The target is the enamine deaminase RidA, and the site is a mostly helical patch with neighbouring loops, where small and hydrophobic residues lie among charged ones.

Target sequence: MINRHIQTPIMHRVVEKDGLVFIAGTTADDVSVGMRGQTEQILAKFDGFLAEAGTDKSRLLSVTIFITEFDQKPDMDLAWKAWLAPENFPTRATVGVSNLGKGTLIEMTATAAK

The binder is a 120-residue nanobody, starting from: QVQLVESGGALVQPGGSLRLSCAASGFTSDRYTDSWYRQAPGKEREWVAAISSKRGYKSYEDSVKGRFTISRDDARNTVYLQMNSLKPEDTAVYYCARQNFGIFYFGVYWGQGTQVTVSS

The two are predicted to dock like this:
């Protein structure tokens, strides 16, 4: 059974299948702040998305990160390390992209176990 | 228009207990996740606990498991954090947050915080 949560006009933000949770690409609402602040907003959204699916960040499996400013990656990593204990780090990729639109520096997508 | 208001922070001795409250108002959706975060002086804000609205799923940061309990009173639109066996390391400003999934006021909203101090 596929369970779908938090519908938008073009996607669901959270989808569950067979004990796996898929979280849509997520960005900050306030893009007037730098990489650390945008990252913190995404991570707070992940806290809520994971809880909606009946799980939490200790159950993360994989995170893919898209950023437009690679010289600001250390600020993203500071927010990341503040958010998640090392023993719970998922697999992770960080990919440079040319544009995420409208002042957005970072977008993240994730999978988790229930 | 939407508002989260924390209360119940106090000075307590180690081993003591406190119950924090967070009253939500102005939200019209029944779909959201409520969380408690805390920030100690000179430290980063950290997630403490969450409760989902749909299934009431509760989750906790490892250092508070077995000592803290998150709960919700839907009739009062209030979320609680019962904190037992308090330690000096629990000293922080505690914030409640709501991630609202409704079409109105979508996003993450924060309260102003309430101070908890654990010291002899």
């Amino acid at each position: 059974m596929i369970n779908r949560h938090i519908q938008t006009p073009i996607m669901h933000r959270v989808v569950e299948k067979d004990g796996l949770v898929f979280i849509a690409g997520t960005t900050a609402d306030d893009v007037s702040v730098g990489m650390r602040g945008q990252t913190e907003q995404i991570l707070a959204k992940f806290d809520g998305f994971l809880a909606e699916a009946g799980t939490d960040k200790s159950r993360l499996l994989s995170v893919t990160i898209f950023i437009t400013e690679f010289d600001q990656k250390p600020d993203m990593d500071l927010a990341w390390k503040a958010w998640l204990a090392p023993e719970n780090f998922p697999t992770r990729a960080t990919v440079g992209v040319s544009n995420l639109g409208k002042g957005t520096l970072i977008e993240m997508t994730a999978t988790a176990a229930k | 228009q939407v508002q989260l208001v924390e209360s119940g922070g106090a000075l307590v001795q180690p081993g003591g207990s406190l119950r924090l409250s967070c009253a939500a108002s102005g939200f019209t959706s029944d779909r959201y996740t409520d969380s408690w975060y805390r920030q100690a002086p000179g430290k980063e804000r950290e997630w403490v606990a969450a409760i989902s609205s749909k299934r009431g799923y509760k989750s906790y940061e490892d250092s508070v498991k077995g000592r803290f309990t998150i709960s919700r009173d839907d009739a009062r639109n209030t979320v609680y954090l019962q904190m037992n066996s308090l330690k000096p390391e629990d000293t922080a400003v505690y914030y409640c947050a709501r991630q609202n999934f409704g079409i109105f006021y979508f996003g993450v909203y924060w309260g102003q915080g309430t101070q908890v101090t654990v010291s002899s």

Numbering runs sequentially along each chain and follows no antibody scheme. All structures and outcomes here are computed predictions, plausible but untested by experiment.

Initially, the binder's Thr33 (CDR1), Gln99 and Phe101 (CDR3) cover the target helix around Gly48 and Phe49, while CDR2 lies along the following loop. Framework residues Tyr37 and Trp47 meet target Asp47, and framework Glu44 pairs with target Arg36. Each mutant is built on, and compared with, the best design so far, called the template.

The first mutant is Thr33Val/Arg55Gly/Gln99Tyr. Thr33 and Gln99 both hydrogen-bond to the backbone of target Gly48, and Arg55, in CDR2, sits near target Lys114. It scores far below the template. The binder can no longer be placed reliably, perhaps because those bonds are disturbed, though no single change can be blamed.

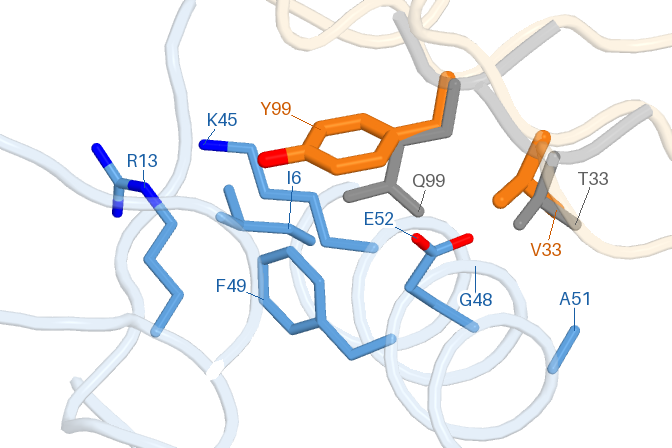
Gln99Tyr and Thr33Val near target Lys45, Gly48 and Phe49, with old side chains gray, new ones orange and target residues blue. Here and below, any dashes link polar atoms that lie close in one sampled model; the text goes by what most predictions agree on, which may be fewer bonds.

Arg55Gln alone removes the positive charge beside target Lys114. It is predicted to weaken binding, and the binder's placement becomes uncertain. Separating like charges would ordinarily help, so the contacts don't explain this result.

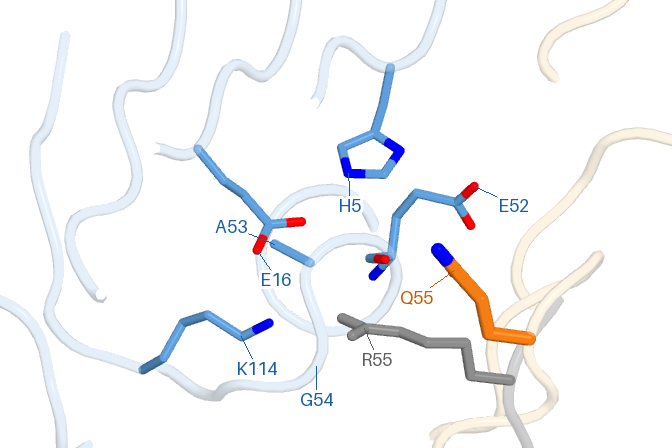
Arg55Gln near target His5, Glu16 and Lys114.

In Tyr32Ile/Phe101Leu/Gly107Glu, the ring being replaced at 101 rests against target Ile6, Phe49 and Glu52, while Tyr32 and Gly107 only graze target Glu52 and Asp29, respectively. The result is a large predicted loss, with no dependable complex. Leucine may cover the hydrophobic patch poorly, and glutamate may repel Asp29.

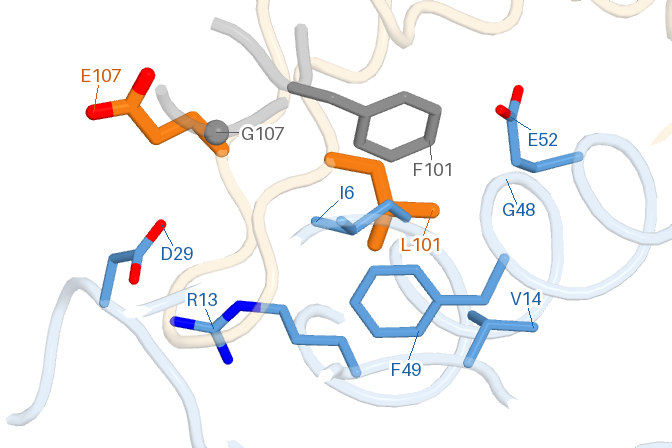
Phe101Leu and Gly107Glu, overlaid on the template's pose, near target Ile6, Asp29 and Phe49.

Thr33Val/Ser52His/Arg55Tyr alters the threonine on target Gly48, a CDR2 serine brushing target Ala51 and Glu52, and the arginine near target Lys114. This mutant scores far below the template and finds no clear placement. Valine lacks threonine's hydroxyl, and two new rings could crowd CDR2.

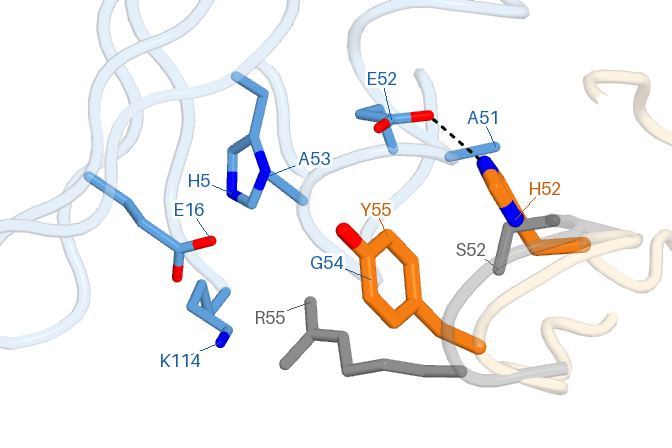
Arg55Tyr and Ser52His near target Ala51, Glu52 and Lys114.

Thr33His/Gln99Met/Val108Trp replaces both hydrogen-bonding partners of target Gly48, plus a CDR3 valine lying against target Lys45. Binding is predicted to weaken sharply. There is no trustworthy structure to inspect, but histidine and tryptophan may be too bulky this close to the helix.

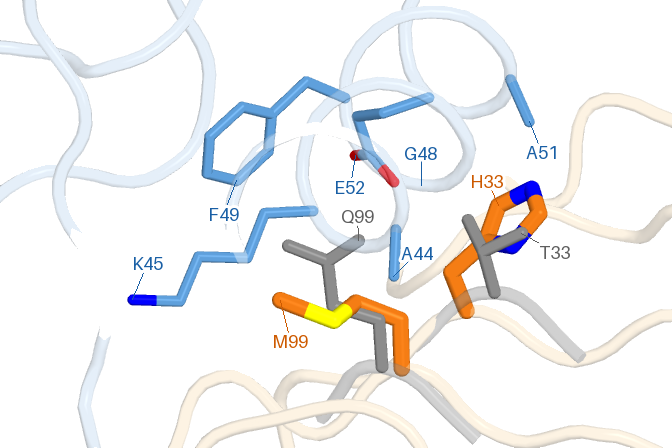
Thr33His and Gln99Met beside target Lys45, Gly48 and Ala51.

Thr33Asp changes only the threonine, which touches target Gly48 and Ala51 besides making its hydrogen bond. The predicted loss is large, and no convincing complex remains. Glycine leaves the helix backbone exposed, and pressing a carboxylate against it, near target Glu52, is probably costly.

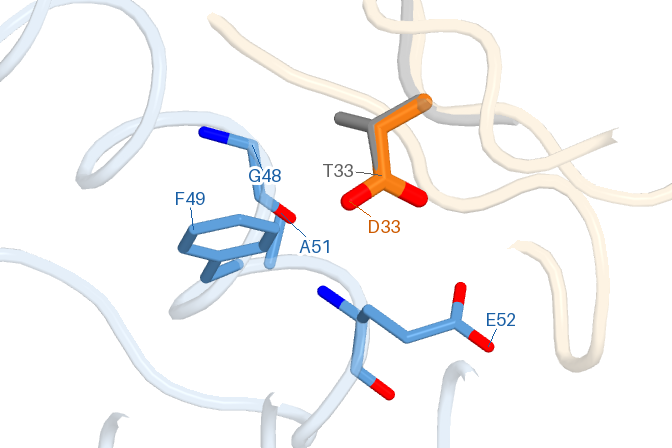
Thr33Asp, overlaid on the template's pose, beside target Gly48, Ala51 and Glu52.

Arg31Ser/Arg55Asn/Phe101Trp involves a CDR1 salt bridge to target Glu52, the charge near target Lys114 and the ring on target Ile6 and Phe49. It scores about level with the template, which stays. Trp101 keeps both hydrophobic partners and reaches target Gly48. The salt bridge goes, but binder Thr33 and Ser52 now hydrogen-bond to Glu52, and Asn55 to its backbone, which may compensate.

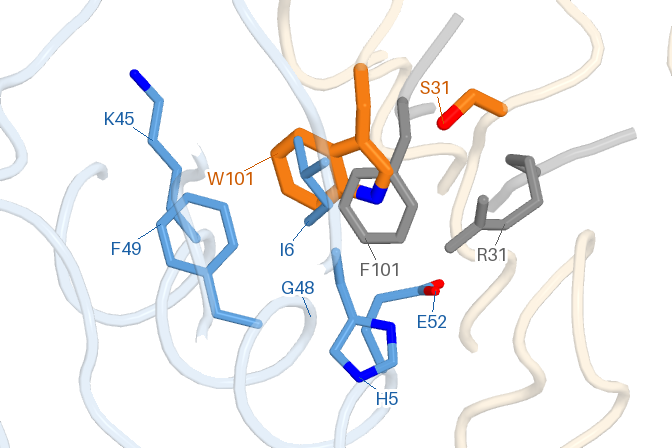
Phe101Trp and Arg31Ser near target Ile6, Phe49 and Glu52.

Gln99Phe replaces a glutamine that lies across target Lys45, Gly48 and Phe49 and bonds to the backbone of the first two. It is predicted to strengthen binding and becomes the template. Phenylalanine gives up those bonds but keeps all three neighbours, and binder Arg55 gains a hydrogen bond to target His5. A flat, nonpolar ring probably suits the surface formed by glycine, phenylalanine and the lysine's hydrocarbon stem.

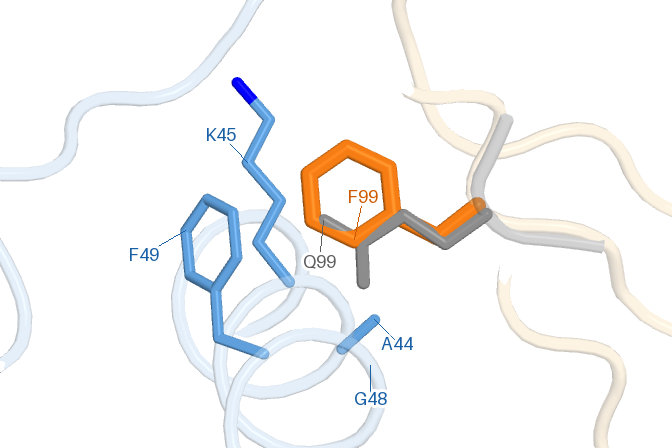
Gln99Phe against target Lys45, Gly48 and Phe49.

Arg31Asn/Thr33Gln/Phe99Lys exchanges that new ring, the threonine on target Gly48, and an arginine with no stable partner in this template. It scores far lower and has no reliable placement. Lysine at 99 probably meets repulsion from target Lys45, and glutamine may be too long for position 33.

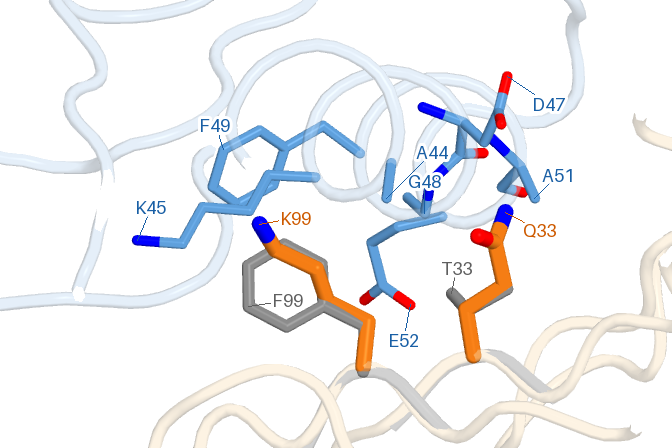
Phe99Lys and Thr33Gln, overlaid on the template's pose, near target Lys45, Gly48 and Phe49.

With Tyr32Met/Tyr57His/Phe106Asp/Gly107Glu, the main contacts involved are Tyr57 on target Gly54 and Phe106 on target Arg13; the other two positions touch only lightly. A large predicted loss follows, leaving the complex unresolved. Aspartate might pair with Arg13 in principle, but losing a ring and adding two acids near target Asp29 may outweigh that.

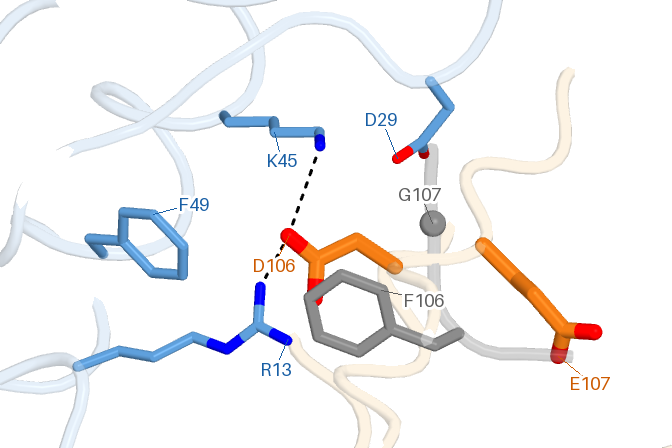
Phe106Asp and Gly107Glu near target Arg13 and Asp29.

Tyr32Arg/Phe101Asn/Phe106Gln puts polar side chains in place of three rings: one skimming target Glu52, one on target Ile6 and Phe49, and one on target Arg13. It is predicted to weaken binding greatly. No firm arrangement emerges, plausibly because CDR3 loses much of its nonpolar contact surface.

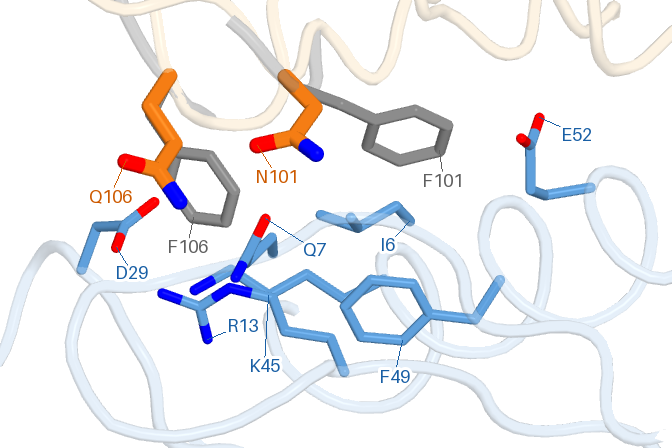
Phe106Gln and Phe101Asn, overlaid on the template's pose, near target Ile6, Arg13 and Phe49.

In Ser29Phe/Phe104Arg/Tyr105Asp/Val108Ile, only Val108 starts with consistent partners, target Ala44 and Lys45. The mutant scores above the template, and all four changes carry forward. Ile108 keeps the same partners, binder Phe106 now reaches target Phe49, and the other three new residues make no lasting contact. Isoleucine may fill the space better, or the loop changes may reshape CDR3; their contributions can't be separated.

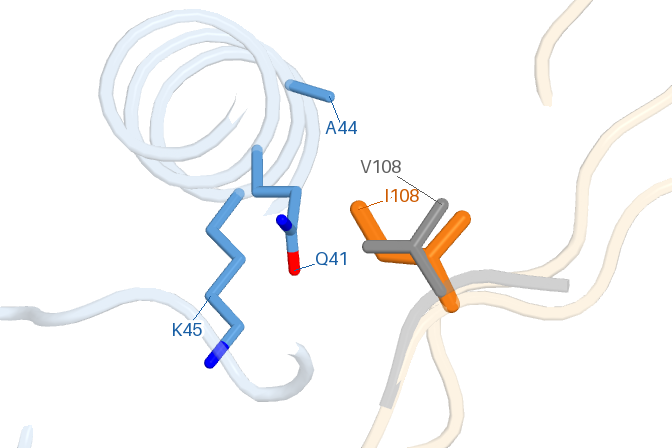
Val108Ile beside target Gln41, Ala44 and Lys45.

Phe101Tyr/Ile103Tyr/Ile108Arg changes the ring on target Ile6 and Phe49, a residue just reaching target Gln7, and the isoleucine on target Ala44 and Lys45. The predicted loss is large. Tyr101 hydrogen-bonds to target Glu52 and Tyr103 meets target Thr8, Pro9 and Arg13, but the binder shifts, Arg108 hardly reaches Ala44, and Thr33 leaves target Gly48 and Ala51. Repulsion between Arg108 and Lys45 may contribute, and the added contacts apparently can't replace the grip on the helix.

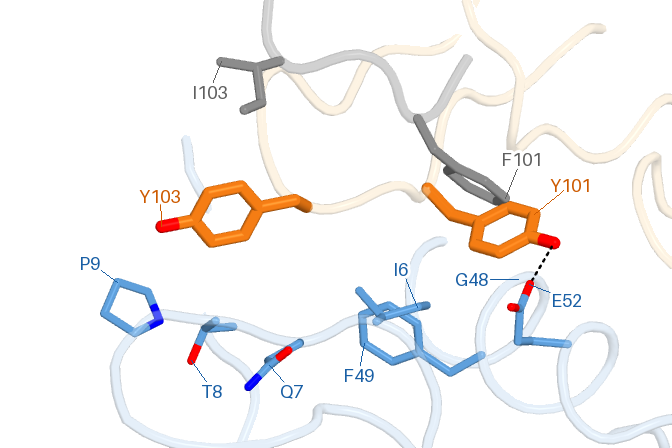
Phe101Tyr and Ile103Tyr near target Thr8, Pro9 and Glu52, with the old binder overlaid on the new pose.

Next comes Arg31Phe/Ser59Phe/Phe106Tyr. In this template Arg31 again pairs with target Glu52, Ser59 touches target Asp56, and Phe106 lies on target Arg13 and Phe49. The mutant scores far below it and can't be positioned with confidence. A bulky ring beside Asp56, or a hydroxyl in a nonpolar contact, could be responsible.

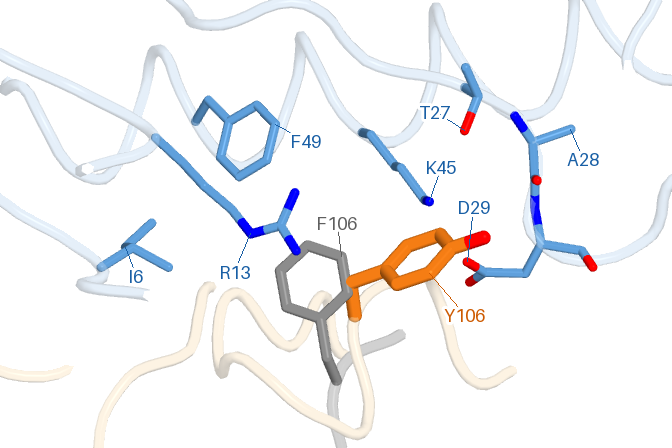
Phe106Tyr, overlaid on the template's pose, near target Arg13 and Phe49.

Arg31Ser/Asp34Thr/Tyr57Lys replaces the partner of target Glu52, a noncontacting CDR1 aspartate, and a tyrosine that covers target Gly54 and Thr55 and bonds to the Gly54 backbone. Predicted binding weakens greatly. Lys57 retains only a contact with Gly54, and binder Thr33 trades target Gly48 and Ala51 for a hydrogen bond to Glu52. The tyrosine may help seat the binder, though the change at 34 could also displace its neighbour.

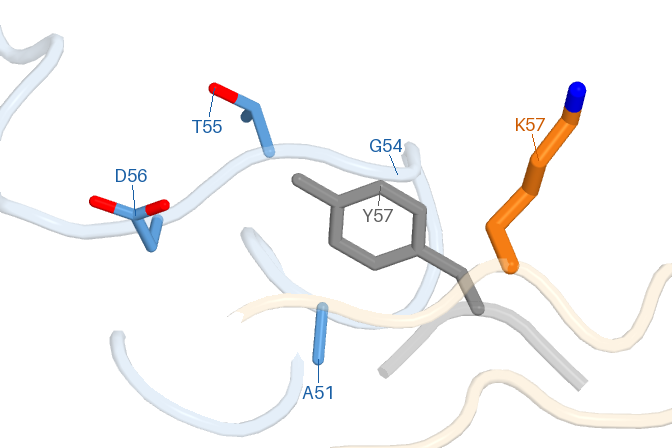
Tyr57Lys beside target Gly54 and Thr55.

Asp30Ser/Arg31Ser/Arg55Gly removes three charges: one without a regular partner, one paired with target Glu52 and one near target Lys114. It brings a predicted gain and becomes the template. None of the new residues holds a contact, but binder Ser53 now hydrogen-bonds to Glu52 through both backbone and side chain. Binder Tyr57 takes over target Ala51 from Thr33, and Ser59 leaves target Asp56. Smaller side chains may let CDR2 settle against the end of the helix.

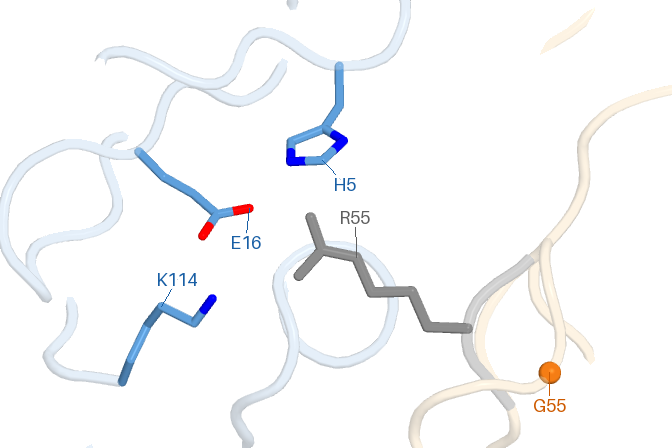
Arg55Gly near target His5, Glu16 and Lys114.

Phe101Leu, by itself, puts an aliphatic side chain where the ring meets target Ile6, Phe49 and Glu52. It scores far below the template, with no credible placement. Hydrophobicity alone seems insufficient here, and the ring's reach and flat face probably matter.

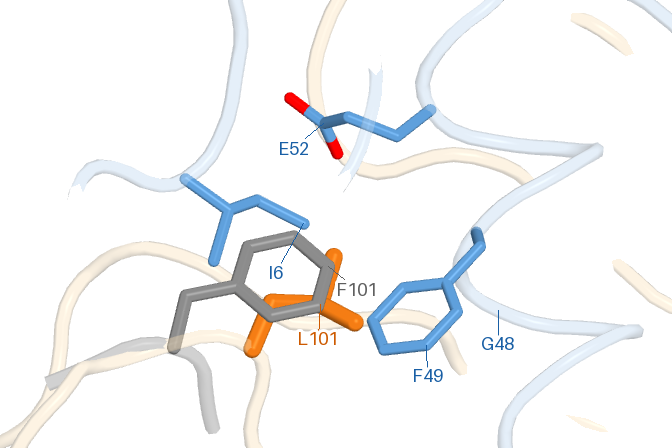
Phe101Leu beside target Ile6, Phe49 and Glu52.

Thr33Phe/Tyr57His/Ile103Tyr alters the threonine now bonded to target Gly48 and Glu52, the tyrosine spanning target Ala51, Gly54 and Thr55, and an isoleucine grazing target Pro9. The outcome is a large predicted loss and an undefined complex. Phenylalanine probably overfills position 33, although the other changes may share the blame.

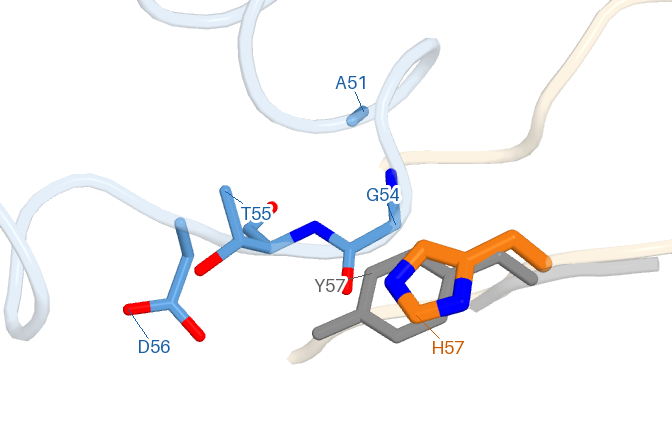
Tyr57His, overlaid on the template's pose, near target Ala51, Gly54 and Thr55.

The best design overall is Ser29Phe/Asp30Ser/Arg31Ser/Arg55Gly/Gln99Phe/Phe104Arg/Tyr105Asp/Val108Ile, which scores far above the start and has a confidently predicted interface.

Its sequence is: QVQLVESGGALVQPGGSLRLSCAASGFTFSSYTDSWYRQAPGKEREWVAAISSKGGYKSYEDSVKGRFTISRDDARNTVYLQMNSLKPEDTAVYYCARFNFGIRDFGIYWGQGTQVTVSS

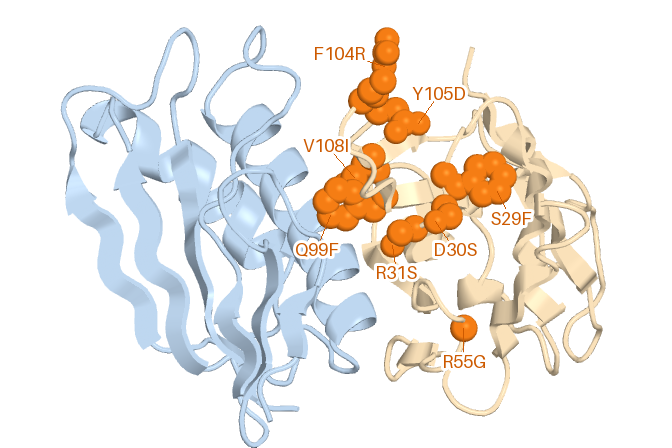
The final complex, with the target pale blue, the binder pale orange and side chains that differ from the start as orange spheres.

For this target, the predictions favor a nonpolar CDR3 face over the helix around Gly48 and Phe49. That means phenylalanine at binder position 99 and an aromatic ring at 101, preferably phenylalanine, though tryptophan is tolerated in one combination. With less direct evidence, they favor Phe106 on target Arg13, Lys45 and Phe49, and a branched aliphatic residue at 108 on target Ala44 and Lys45.

Beside that face, they favor small, neutral Thr33 against target Gly48, Ser53 bonded to target Glu52, and Tyr57 across the following loop. The framework contacts with target Asp47 and Arg36 persist, but no mutant tests them. Small residues at binder positions 30, 31 and 55 work as a group, so the Arg31 salt bridge appears dispensable. The clearest things to avoid are aspartate at 33 and leucine at 101. Combinations that put bulk at 33, replace Tyr57 or introduce charge at 99, 106, 107 or 108 also bring large predicted losses.